User: A phenylalanine sits on a helix in the site I'm looking at, on a bacterial polymerase nucleotidyl transferase domain-containing protein. How does this 82-residue minibinder meet it?

Target: MKPSEALRAHRAEIREIVASHHATNVRVFGSSARDEDDEDSDLDLLVDPTPETTFIDLAQIQLQLEALLGVPVDVLTPKALPEKFRARVVADSVPV

Starting binder: SLREKQRDVVRRMRAYVEMGEAASDAEIRRVLEEAIDLAARKTGDPERAEEIRRKGRFLLRNRDLRRRFLRINYGFMKEELQ

Advisor: That is target Phe55, and binder helices 2 and 4 gather around it, while helix 3 lies along target Ile56, Ala59 and Gln60. All structures and outcomes here are computed predictions, untested by experiment.

User: Would changing binder Leu59 to Tyr be expected to raise or lower binding?

Advisor: Lower it sharply, most likely, so the start remains the running best. On helix 3, leucine rests against target Ala59. Tyrosine also reaches Leu63 and hydrogen-bonds to Ala59 and Gln60, but the binder shifts, and its Ile36 leaves target Ile56. That rearrangement may cost more than the new bonds return.

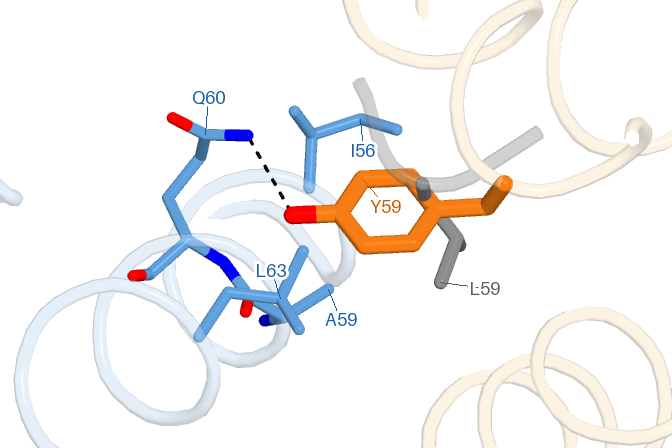
Leu59 to Tyr, with the old side chain gray, the new one orange, and target Ile56, Ala59, Gln60 and Leu63 blue. These views use one predicted model apiece and draw its polar contacts as dashes; the discussion ignores those that don't recur across predictions.

User: What happens to binding in the Ile72 to Leu variant?

Advisor: It likely stays put, and Ile72 remains. On helix 4, either isomer lies against target Asp74 and Leu76, so the branching seems to matter little.

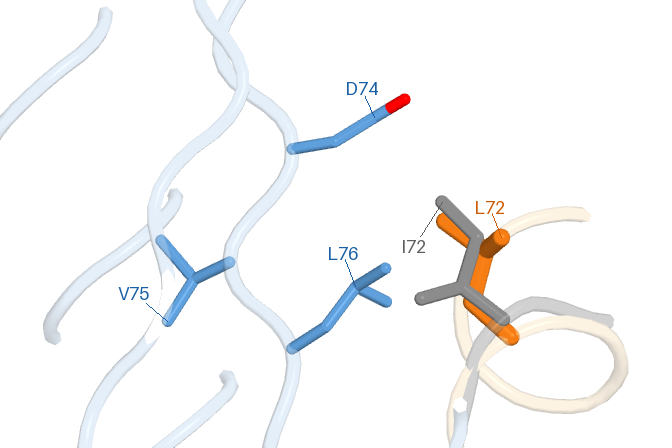
Ile72 to Leu, beside target Asp74, Val75 and Leu76.

User: Would Leu59 to Tyr together with Gly75 to Leu help or hurt?

Advisor: Help greatly, by prediction, and this becomes the running best. Gly75, on helix 4, has no steady contact, whereas leucine reaches target Ala80. Tyr59 now lies against target Ile56 as well as Ala59. Since the tyrosine alone does badly, the added nonpolar surface of Leu75 probably makes the difference, by itself or in concert with Tyr59.

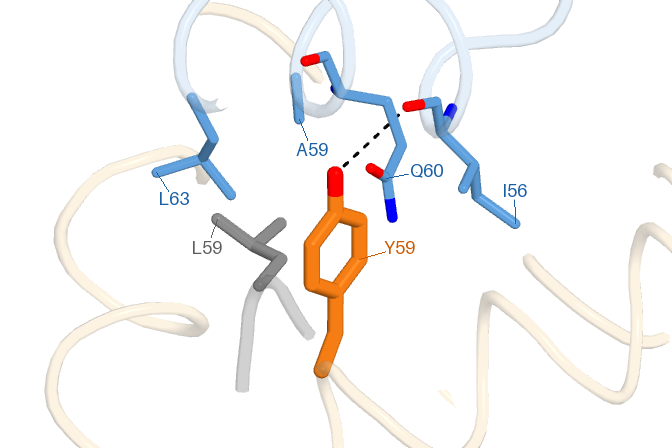
Leu59 to Tyr, near target Ile56, Ala59, Gln60 and Leu63.

User: How does Ile36 to Val with Glu79 to Leu stack up against the running best?

Advisor: Far behind it in predicted binding. On helix 2, the shorter valine keeps target Phe55 but loses Ile56. On helix 4, leucine touches target Lys79 and Ala80 but gives up glutamate's hydrogen bond to Thr77 and its negative charge beside the lysine. Either substitution could be responsible.

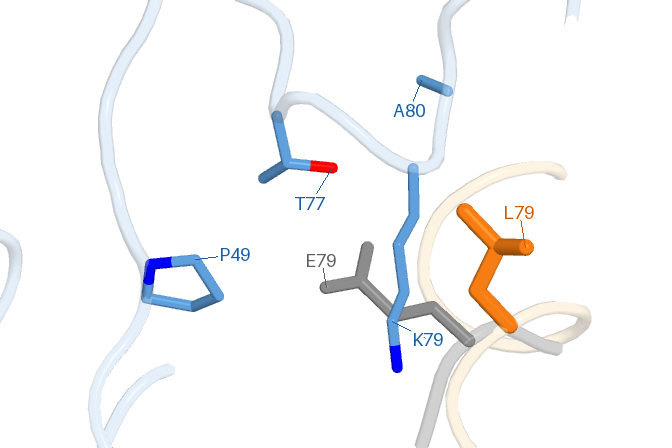
Glu79 to Leu, with target Pro49, Thr77, Lys79 and Ala80.

User: Would Ala39 to Thr be expected to raise or lower binding?

Advisor: Neither; it would likely leave binding unchanged, so Ala39 stays. Both side chains meet target Thr54 from helix 2, and the added hydroxyl finds no hydrogen bond across the interface.

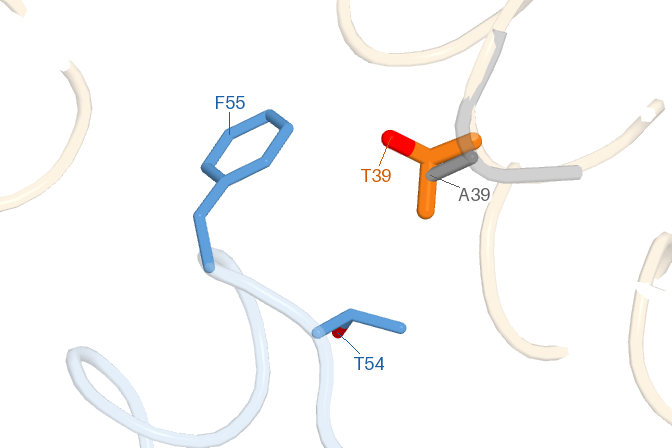
Ala39 to Thr, next to target Thr54 and Phe55.

User: What happens with Phe69 to Asn plus Glu79 to Leu?

Advisor: Binding likely drops steeply. From helix 4, Phe69 covers target Ala59, Gln62 and Leu63, while the small, polar asparagine only hydrogen-bonds to Gln62. Leu79 again forfeits the bond to target Thr77. Both variants carrying it fare badly, which casts suspicion on it without isolating it.

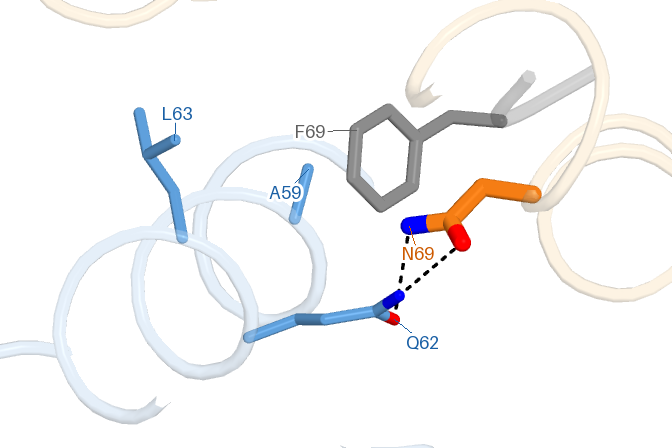
Phe69 to Asn, facing target Ala59, Gln62 and Leu63.

User: Would Arg48 to Tyr with Phe69 to His help or hurt?

Advisor: Hurt, the predictions say. On helix 3, tyrosine keeps arginine's contacts with target His22 and the Glu52 backbone, but the salt bridge to Asp57 becomes a hydrogen bond. Histidine, more polar than phenylalanine, retains target Ala59 and Gln62 and loses Leu63. The two effects can't be separated.

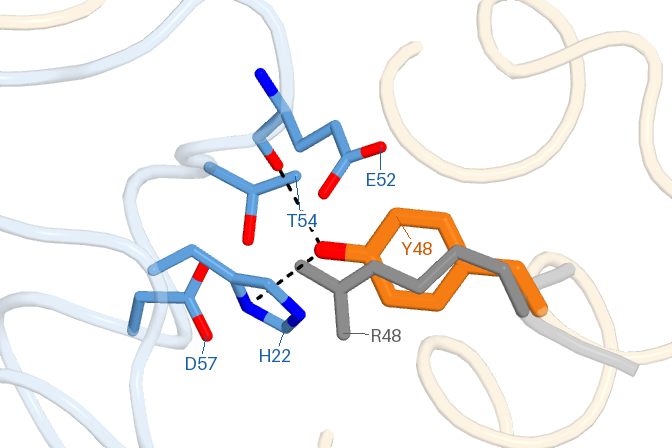
Arg48 to Tyr, among target His22, Glu52, Thr54 and Asp57.

User: How does Phe69 to Leu compare with the running best?

Advisor: Behind it in modelled binding, so Phe69 stays. Leucine turns to target Phe55 and Ile56, giving up the ring's contacts with Ala59, Gln62 and Leu63, and binder Met77 loses target Phe55. In this setting, the ring's longer reach seems useful.

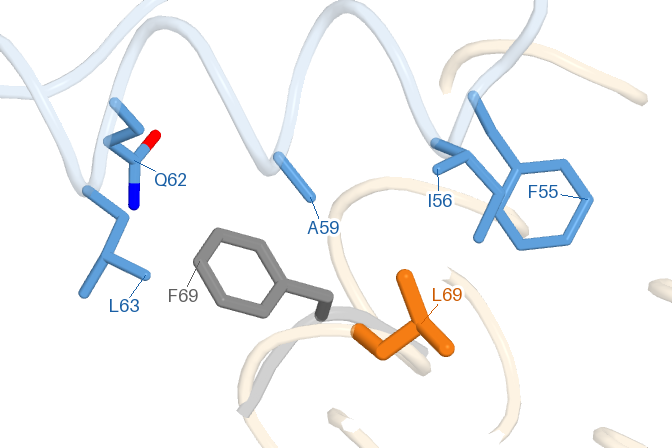
Phe69 to Leu, with target Phe55, Ile56, Ala59, Gln62 and Leu63.

User: Would Lys55 to Ile with Asn73 to Ala be expected to raise or lower binding?

Advisor: Raise it, most likely, and both substitutions join the running best. On helix 3, lysine touches only target Ile56, while isoleucine also meets Gln60. On helix 4, alanine sits against target Phe55 as asparagine does. Binder Tyr59 gains hydrogen bonds to target Gln60 and the Ala59 backbone. Less polar side chains plausibly suit this greasy patch, though neither can take the credit alone.

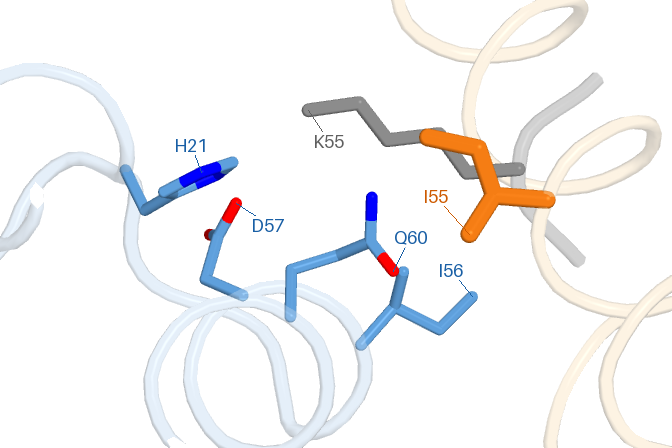
Lys55 to Ile, near target His21, Ile56, Asp57 and Gln60.

User: What happens with Phe69 to Leu on this new background?

Advisor: Binding likely goes up, and Leu69 is carried forward. Here Phe69 already faces target Phe55, Ile56 and Ala59. Leucine keeps only Phe55, which binder Ala39 now touches too. Perhaps the ring is dispensable once it no longer covers target Gln62 and Leu63, though the contacts don't fully explain the gain.

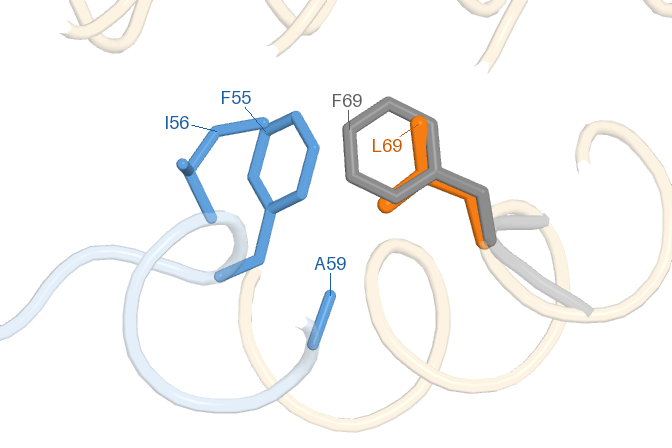
Phe69 to Leu, beside target Phe55, Ile56 and Ala59.

User: Would Tyr59 to Met with Phe76 to Met help or hurt?

Advisor: Hurt, as modelled. Met59 still touches target Ala59 and Gln60 but lacks tyrosine's hydrogen bonds. On helix 4, Phe76 nestles among target Pro49, Thr53, Thr54, Phe55, Leu58 and Thr77, and methionine loses Pro49, Thr54 and Thr77. A flexible chain probably fills that pocket less well, but either loss could matter.

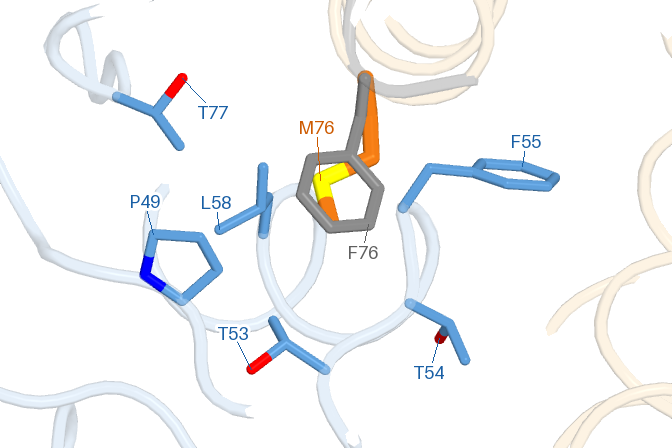
Phe76 to Met, amid target Pro49, Thr53, Thr54, Phe55, Leu58 and Thr77.

User: How does the Arg71 to Met variant stack up?

Advisor: Roughly level in predicted binding, and Arg71 stays. From helix 4, arginine forms a salt bridge with target Asp74, while methionine makes no lasting contact. The bridge seems to add little, as is common when water competes for the charges.

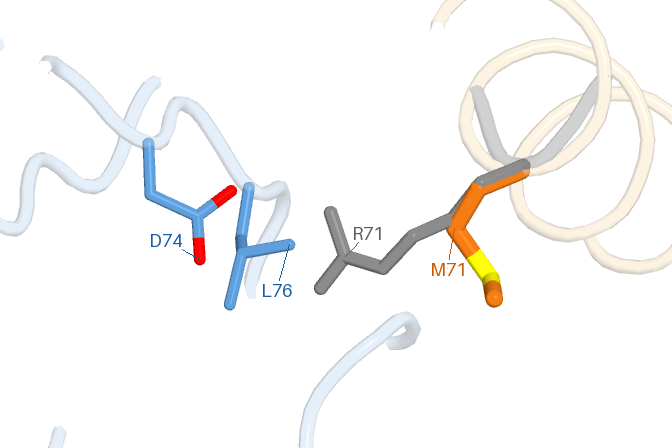
Arg71 to Met, with target Asp74 and Leu76.

User: Would Ala73 to Gly with Glu80 to Ser be expected to raise or lower binding?

Advisor: Lower it, most likely. Without alanine's methyl group, position 73 only grazes target Phe55, and binder Ile36 and Ile72 lose that ring too. Serine drops glutamate's faint contact with target Thr53. Glycine may also loosen helix 4, where both substitutions sit, but its effect isn't isolated.

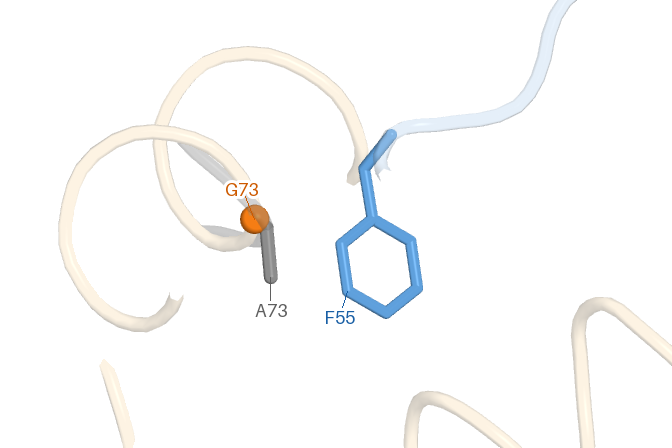
Ala73 to Gly, next to target Phe55.

User: What happens to binding with Arg48 to Met?

Advisor: It likely holds steady, so Arg48 remains. Methionine leans on target His22 in place of arginine's salt bridge to Asp57 and hydrogen bond to the Glu52 backbone. Either those links contribute little or the new packing offsets them.

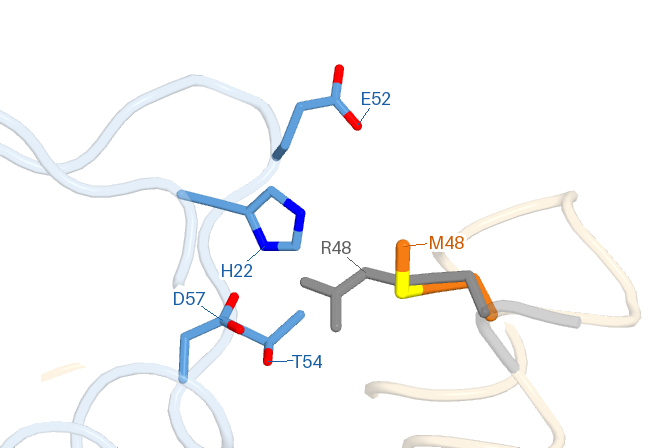
Arg48 to Met, among target His22, Glu52, Thr54 and Asp57.

User: Would Leu69 to Glu with Leu75 to Glu help or hurt?

Advisor: Hurt, according to the predictions. Glu69 still meets target Phe55, but Glu75 scarcely reaches Ala80, and binder Ile72 loses target Phe55. Charged groups are costly to strip of water, and these nonpolar partners probably offer little in return. Each substitution's share is unknown.

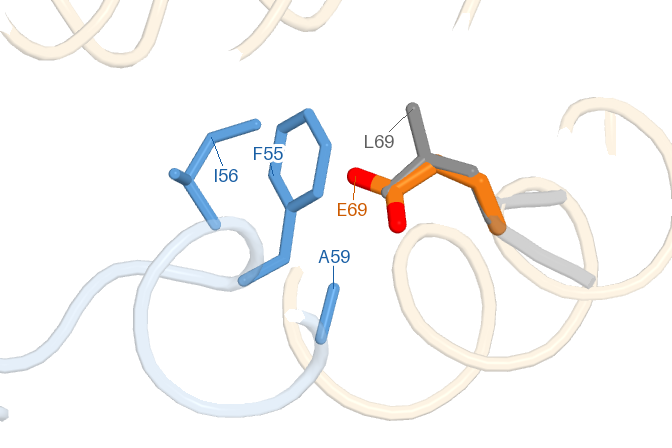
Leu69 to Glu, facing target Phe55, Ile56 and Ala59.

User: How does Arg71 to Leu with Phe76 to Tyr compare with the running best?

Advisor: About even in computed binding, so neither is kept. Leucine gives up the salt bridge to target Asp74, and tyrosine preserves all of phenylalanine's pocket contacts. This fits a dispensable bridge and a pocket that accepts either ring.

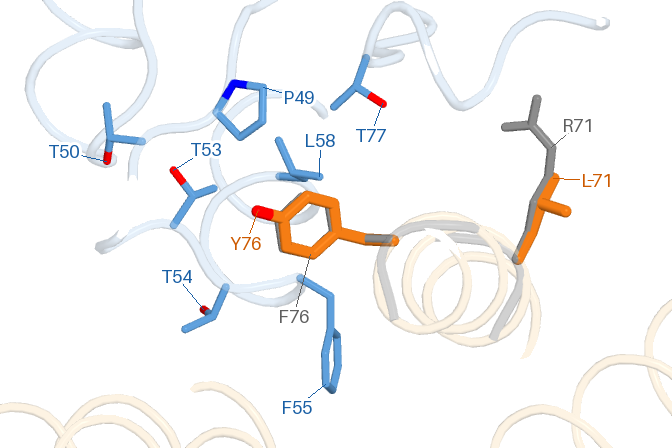
Phe76 to Tyr and Arg71 to Leu, with target Pro49, Thr53, Thr54, Phe55, Leu58 and Thr77.

User: Which design is best overall?

Advisor: The one carrying Lys55 to Ile, Leu59 to Tyr, Phe69 to Leu, Asn73 to Ala and Gly75 to Leu. It is predicted to bind far better than the start, with a confidently modelled interface.

Its sequence: SLREKQRDVVRRMRAYVEMGEAASDAEIRRVLEEAIDLAARKTGDPERAEEIRRIGRFYLRNRDLRRRLLRIAYLFMKEELQ

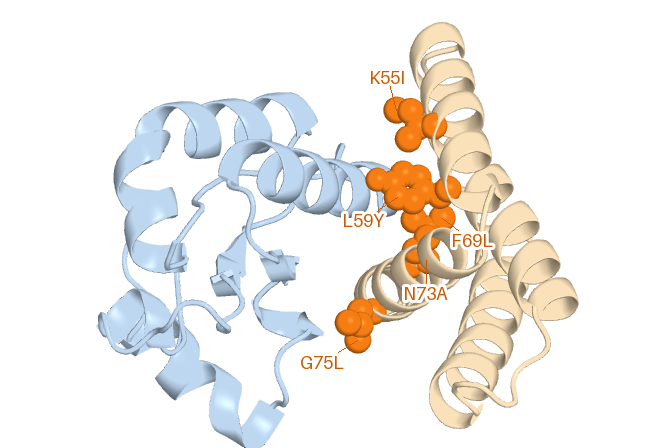
The whole final complex, with the target pale blue, the binder pale orange and the side chains that differ from the start as orange spheres.

User: So what does this target want from a binder?

Advisor: The predictions favor a nonpolar cradle around target Phe55, built from binder Ala35, Ile36, Ala39, Leu69, Ile72, Ala73 and Met77. They also favor an aromatic ring, Phe or Tyr, at binder position 76 and a leucine at 75 reaching target Ala80. Binder Ile55 and Tyr59 cover target Ile56, Ala59 and Gln60, while binder Glu79 pairs with target Thr77 and Lys79. The arginines at binder positions 48 and 71 appear replaceable.

Context matters: Tyr59 is disfavored on the starting design unless Leu75 accompanies it, and Leu69 is favored only once Ile55 and Ala73 are present. On the less certain evidence of paired substitutions, the predictions argue against polar or charged residues at binder position 69, a charge at 75, smaller side chains at 36 and 73, methionine at 59 and 76, and leucine at 79.